Side-chain edits in a minibinder against an Acidihalobacter globin

Target, a globin from Acidihalobacter: MPTRRLNPLCDRIGRENVERVIAEFYLLLRSDDLLSPFFVDLKNPAEHERRIVEYWWIAMGGKPLGAPVETGMVSVHAGLGLTAAHFERWLELFRKTLDSSLDPPLAKAWMIMAGGVAARLRSALAIV

Starting minibinder: MSKEEKIEELIKILKRVLKLIEKEPDLTPDEQLLIIINAITMFLIDNGVPSDEAYEKASKIMEKYADRFVPDSVEEVAEEVMKVL

No experiment stands behind the structures or binding outcomes described here; all are computed predictions.

1. Against the starting design, which served as the current lead, Thr41Leu was predicted to lose heavily on binding. In binder helix 2, threonine had rested against target Ala59, whereas leucine met Met60 instead. Binder Asn38 also lost Ala59, and binder Met42 lost target Tyr55. The larger side chain may have crowded a closely fitted patch.

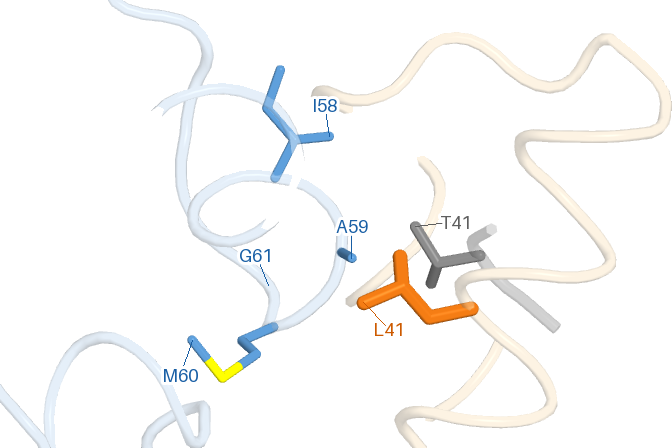
Thr41Leu beside target Ala59 and Met60, with the old side chain gray, the new one orange and target residues blue. Dashes in these pictures mark polar contacts in a single prediction; only those that persist from model to model count as bonds in the text.

2. The Met42Ala mutant was predicted to bind more weakly than the current lead. From helix 2, methionine had reached a hydrophobic cluster formed by target Tyr55, Trp56, Ala59 and Val117. Alanine lost Trp56 and only grazed the others, probably leaving unfilled the space that the long, flexible side chain had occupied.

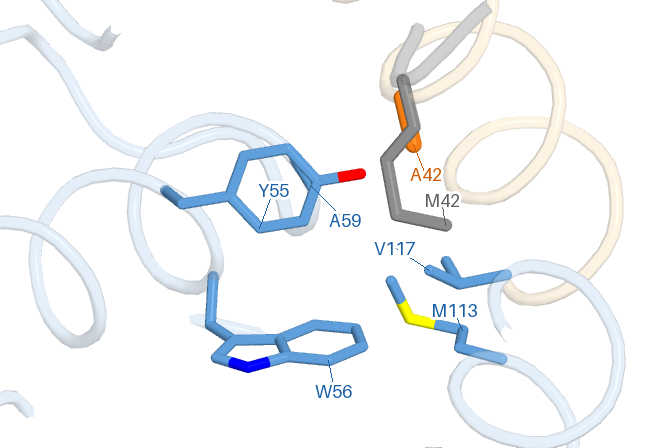
Met42Ala with target Tyr55, Trp56, Ala59 and Val117.

3. Leu34Met was modelled as a much worse binder than the current lead. This helix 2 leucine had lain against target Leu6 and Leu9. Methionine kept Leu9 but traded Leu6 for Pro8 and Arg12, while binder Asn38 lost its packing with target Met60. Both side chains are hydrophobic, so the branched shape of leucine seemed to matter.

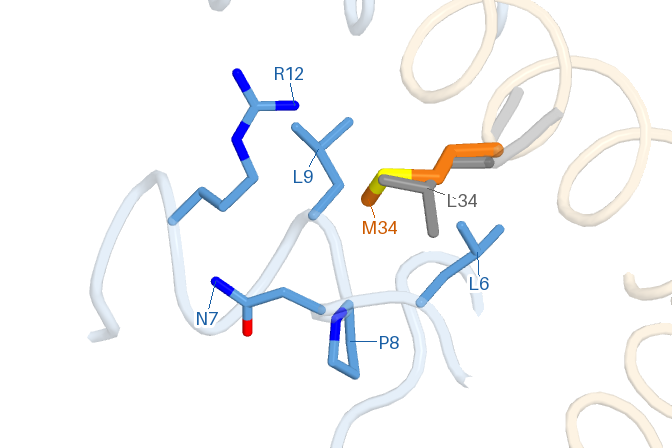
Leu34Met with target Leu6, Pro8, Leu9 and Arg12.

4. Against the current lead, Ile45His likely lost by a wide margin. Isoleucine, in helix 2, had only brushed target Ile58, Val69 and Thr71. Histidine made firmer contact with Ile58, but binder Ile13, Ile21 and Asn38 lost their packing with target Arg120, Ile112 and Ala59, respectively. A rigid, polar ring may have suited this largely nonpolar patch poorly and shifted the binder.

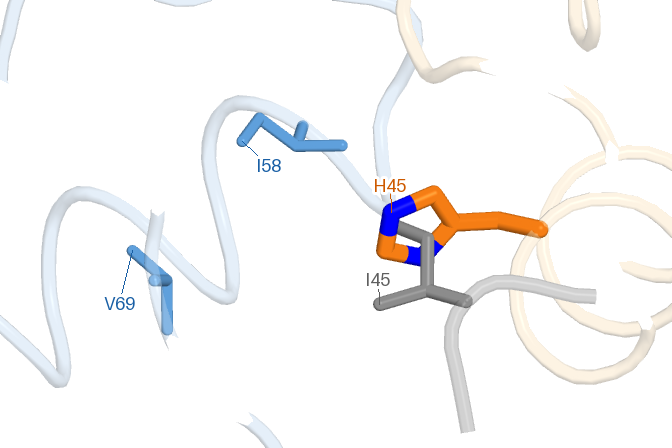
Ile45His with target Ile58 and Val69.

5. The Ile35Leu mutant was expected to bind less tightly than the current lead. Leucine preserved this helix 2 position's contacts with target Ala109 and Ile112 and added Met113. However, binder Asn38 lost its packing with target Ala59 and Met60, and binder Met42 lost target Tyr55. Moving a single branch point apparently disturbed the fit further along the helix.

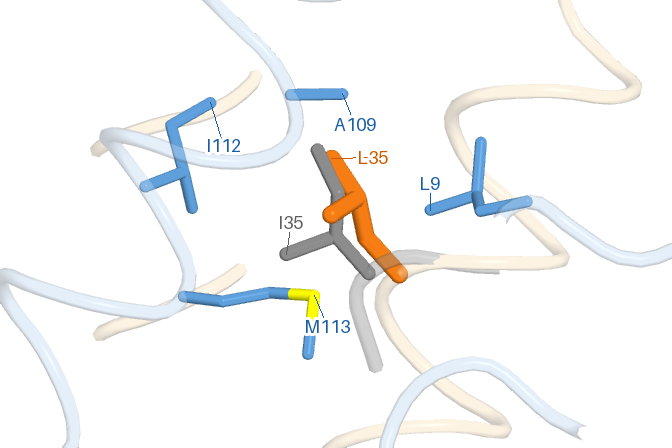
Ile35Leu with target Ala109, Ile112 and Met113.

6. Asp52Arg was predicted to be a worse binder than the current lead. Aspartate, in the loop after helix 2, had sat against target Pro64. Arginine barely reached Pro64 and Pro68 and formed no salt bridge. The short side chain probably fitted better, although the effects of length and charge could not be separated.

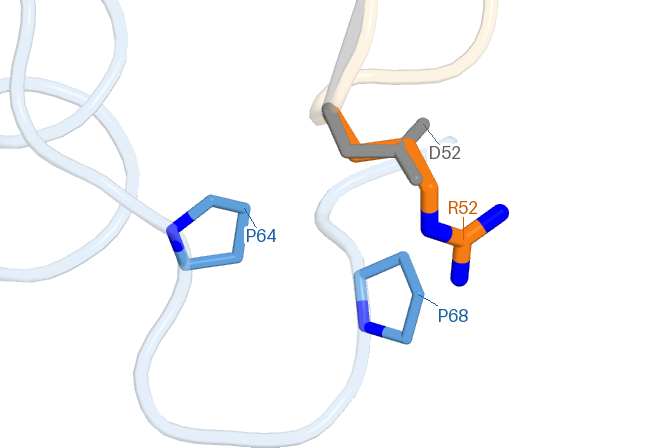
Asp52Arg with target Pro64 and Pro68.

7. Compared with the current lead, Leu27Glu likely lost on binding. Leucine, in the loop before helix 2, had skimmed target Pro105, Lys108 and Ile112. Glutamate contacted Ile112 and hydrogen-bonded to the backbone of target Ala109, but salt bridges from binder Glu24 to target Lys108 and from binder Glu56 to target Arg5 disappeared. The new bond may not have repaid those losses and the cost of removing water from a carboxylate.

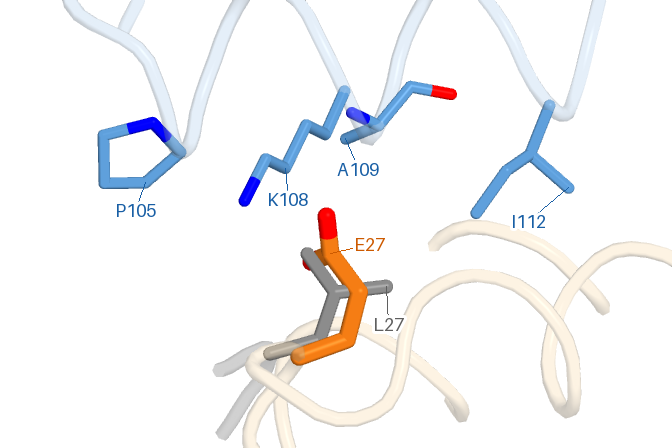
Leu27Glu with target Pro105, Lys108, Ala109 and Ile112.

8. The Ile21Phe mutant was computed to bind more weakly than the current lead. Both side chains at this helix 1 position leaned on target Ile112, and nothing changed elsewhere in the interface. The aromatic ring found no additional partner, but the contacts did not explain the decline.

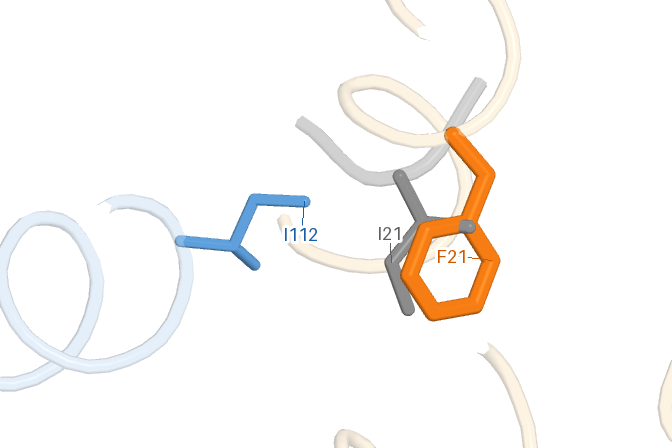
Ile21Phe with target Ile112.

9. Asp30Leu was modelled as a far worse binder than the current lead. Aspartate, early in helix 2, had formed a salt bridge with target Arg4 and rested against Leu6. Leucine could not pair with the arginine and made only glancing contact with target Leu6 and Arg12. This positively charged part of the target evidently suited an acid better than a hydrophobic group.

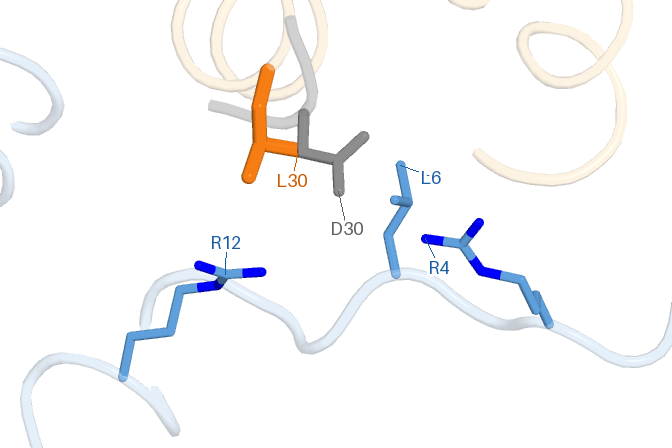
Asp30Leu with target Arg4, Leu6 and Arg12.

10. Against the current lead, Ile45Val + Ala66Asp was predicted to lose heavily. The shorter valine in helix 2 remained loosely associated with target Ile58 and Thr71 and no longer reached Val69. At loop position 66, aspartate replaced a faint contact with target Thr3 by a salt bridge to Arg4. Binder Tyr55 lost target Met60. The new charge pair was not enough to benefit the mutant, and neither edit could be blamed alone.

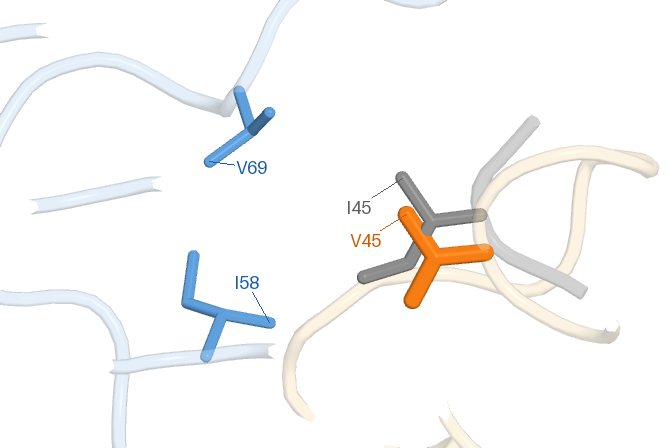
Ile45Val with target Ile58 and Val69.

11. The Asn38Lys + Met42Ile mutant was expected to bind far more weakly than the current lead. No reliable bound arrangement emerged, so its contacts were unknown. Both edits lay in helix 2, where Asn38 had nestled among target Ala59, Met60 and Met113 and hydrogen-bonded to the Met60 backbone, and Met42 had filled the neighboring hydrophobic cluster. A buried charge, the shorter reach of isoleucine, or both could have been responsible.

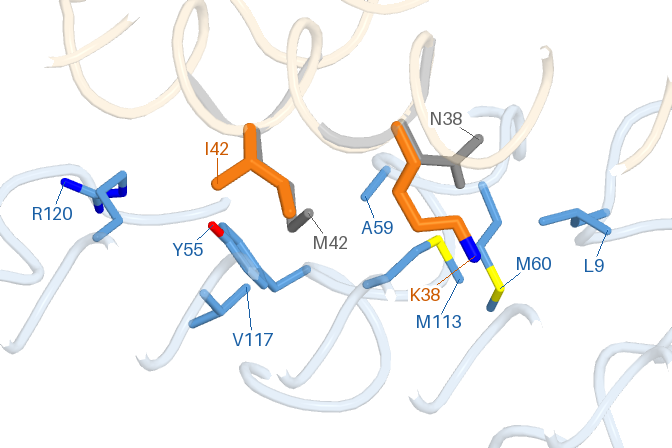
Asn38Lys + Met42Ile, laid onto the earlier design's pose, with target Tyr55, Ala59, Met60, Met113 and Val117.

12. Tyr55Gln was predicted to be a much worse binder than the current lead. The binder's tyrosine, in helix 3, had covered target Met60 and Gly61. Glutamine stayed against Gly61 and hydrogen-bonded to its backbone but lost Met60. Binder Met42 and Asp52 also lost target Val117 and Pro64, respectively. The broad aromatic surface was probably worth more than the hydrogen bond.

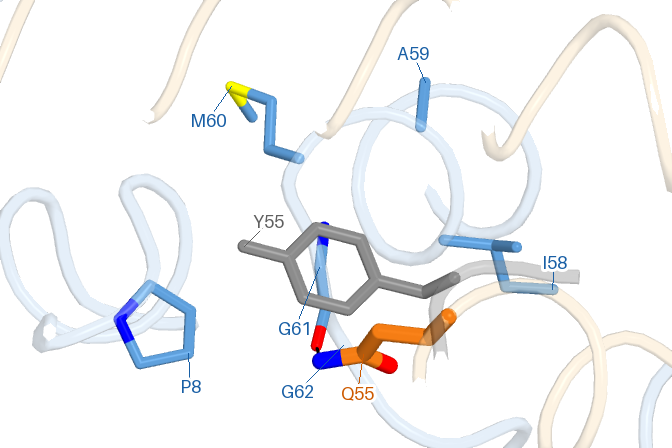
Tyr55Gln with target Met60 and Gly61.

13. Against the current lead, Arg16Met + Leu27Tyr likely lost by a large margin. In helix 1, methionine kept little of arginine's contact with target Ala119. The loop tyrosine engaged target Lys108, Ala109 and Ile112 far more than leucine had, with hydrogen bonds to the Lys108 and Ala109 backbones, but binder Leu34 lost target Leu9. As in mutant 7, closer contact at position 27 accompanied a poorer prediction, though here the other edit could have contributed.

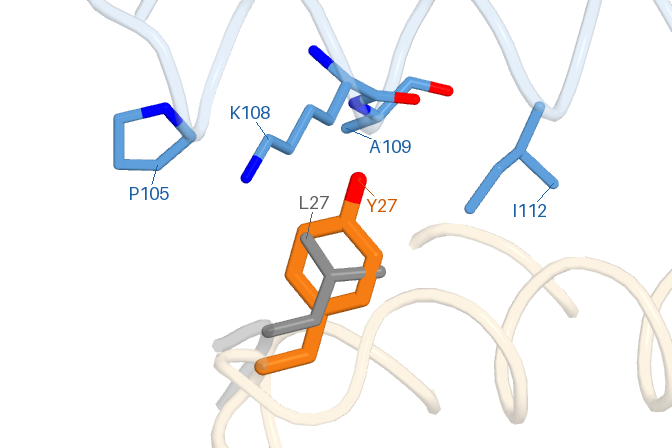
Leu27Tyr with target Lys108, Ala109 and Ile112.

14. The Glu9Phe + Thr41Met mutant was computed to bind much more weakly than the current lead. Phenylalanine in helix 1 gave up the salt bridge to target Arg120 and found no lasting partner. Binder Ile13, Arg16 and Ile21, on the same helix, also lost their target contacts. Methionine in helix 2 merely retained threonine's contact with target Ala59. Loosening of helix 1 was a plausible cause, but enlarging position 41 had already been costly in mutant 1.

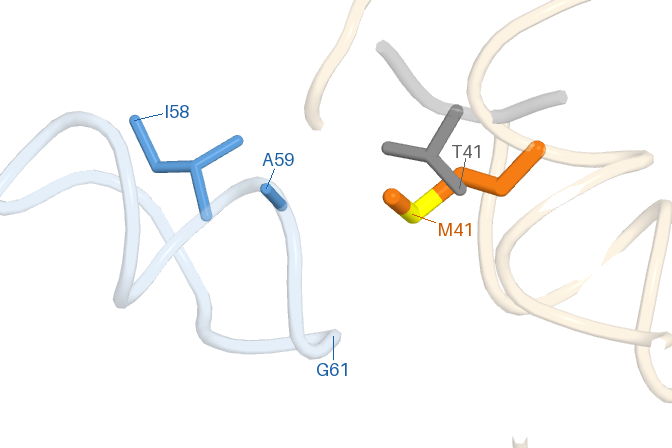
Thr41Met with target Ile58, Ala59 and Gly61.

15. Leu20Phe + Glu56Arg was modelled as a far worse binder than the current lead. Phenylalanine in helix 1 met target Ile112 and Gly115, just as leucine had. In helix 3, arginine abolished the salt bridge to target Arg5 and made no stable contact, possibly because the like charges repelled. The salt bridge between binder Glu9 and target Arg120 vanished too. The edits' separate effects remained unresolved.

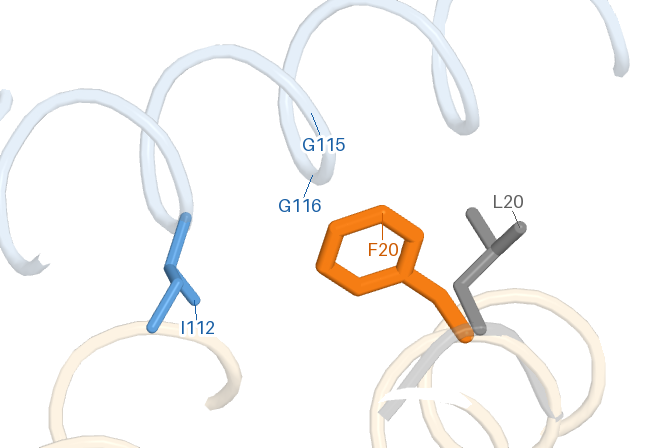
Leu20Phe, with the old binder laid onto the new pose, beside target Ile112 and Gly115.

16. Against the current lead, Leu20Tyr + Glu56Asp likely lost on binding. Tyrosine likewise kept target Ile112 and Gly115 without adding a partner. Aspartate preserved the negative charge but, being a methylene shorter, scarcely reached target Arg5. The decline was milder than in mutant 15, consistent with shortening the acid costing less than reversing its charge, although the ring at position 20 also differed.

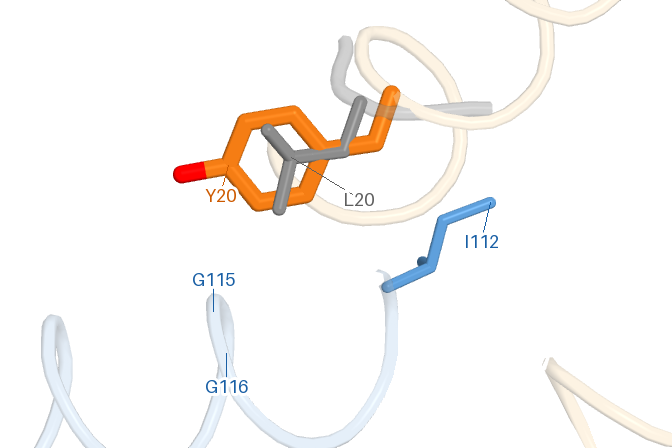
Leu20Tyr with target Ile112 and Gly115.

17. The Ser51Pro mutant was predicted to bind more tightly than the current lead. In the loop after helix 2, proline kept serine's contacts with target Ile58 and Val69. Binder Glu9 gained packing with target Arg120, and binder Met42 with target Met113. Proline's nonpolar ring probably suited its hydrophobic neighbors, and its restricted backbone may have steadied the loop. The edit was carried forward into a new lead.

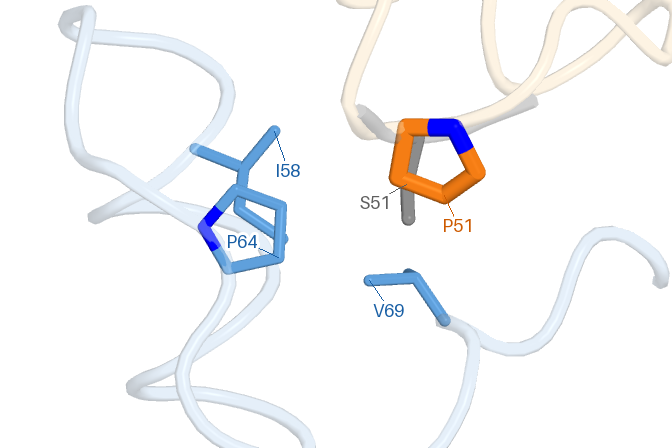
Ser51Pro with target Ile58, Pro64 and Val69.

18. Val17Tyr + Ile45Leu was predicted to be a better binder than the current lead, which now contained Pro51. In helix 1, valine had hardly reached target Ile112 and Gly116. Tyrosine lay against both and against Met113, and hydrogen-bonded to the Met113 backbone. Because glycine has no side chain, Gly116 probably left room for the ring. In helix 2, leucine firmed up the contact with target Ile58, as histidine had in mutant 4, but without a polar group. Binder Met42 lost target Trp56, while binder Tyr55 gained target Pro8. Both edits were kept, though neither could be credited alone.

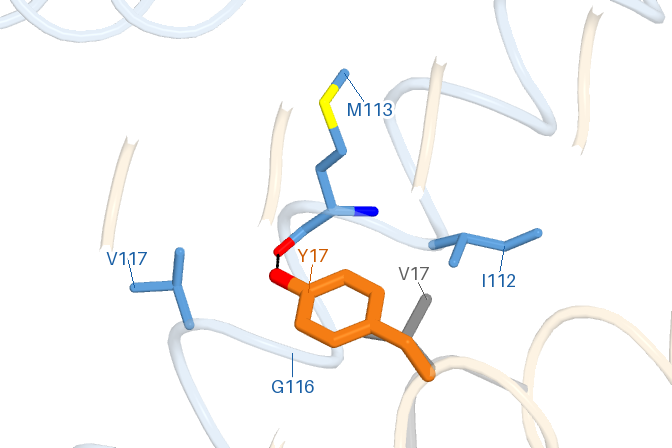
Val17Tyr with target Ile112, Met113 and Gly116.

The best design overall combined Val17Tyr + Ile45Leu + Ser51Pro. Its interface was modelled with confidence, and it was predicted to bind better than the starting design.

Final minibinder: MSKEEKIEELIKILKRYLKLIEKEPDLTPDEQLLIIINAITMFLLDNGVPPDEAYEKASKIMEKYADRFVPDSVEEVAEEVMKVL

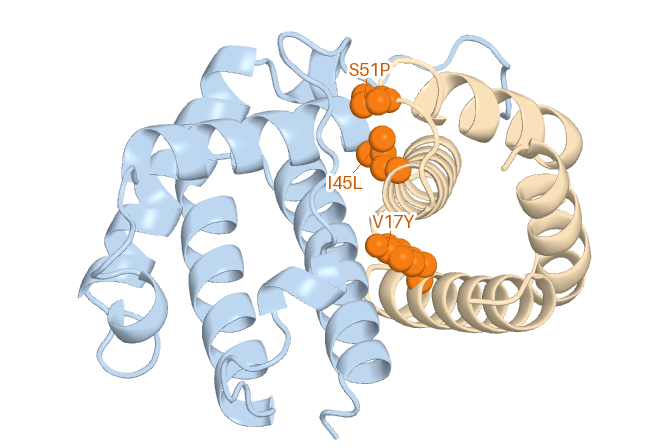
The final complex, with the target pale blue, the binder pale orange and the side chains that differ from the start as orange spheres.

The predictions favored a binder with a closely fitted helix 2: branched Leu34 against target Leu6 and Leu9, Ile35 against Ala109 and Ile112, compact polar Asn38 and Thr41 beside Ala59, and long, hydrophobic Met42 reaching target Tyr55 and Val117. Around this core, they favored aliphatic Leu20 and Ile21 against target Ile112 and the binder's aromatic Tyr55 over Met60 and Gly61. Predicted gains came with proline at binder position 51, beside target Ile58, and with the pairing of Tyr17 over target Gly116 and Leu45 against Ile58.

At the rim, the models favored acids facing the target's basic residues. In the final design, binder Glu9 and Asp46 paired with Arg120, Glu24 and Asp26 with Lys108, and Glu31 with Arg12. Mutants that replaced Asp30 or Glu56 also fared worse, although the salt bridges from these residues were not evident in the final model.

The predictions argued against removing those acids, shrinking binder Met42 or Tyr55, enlarging Thr41, placing histidine at position 45 or arginine at 52, and assuming that similar hydrophobic residues were interchangeable. New hydrogen bonds and salt bridges often accompanied weaker predicted binding when established contacts were lost. The favored edits built on sites that already touched the target and left the core largely intact.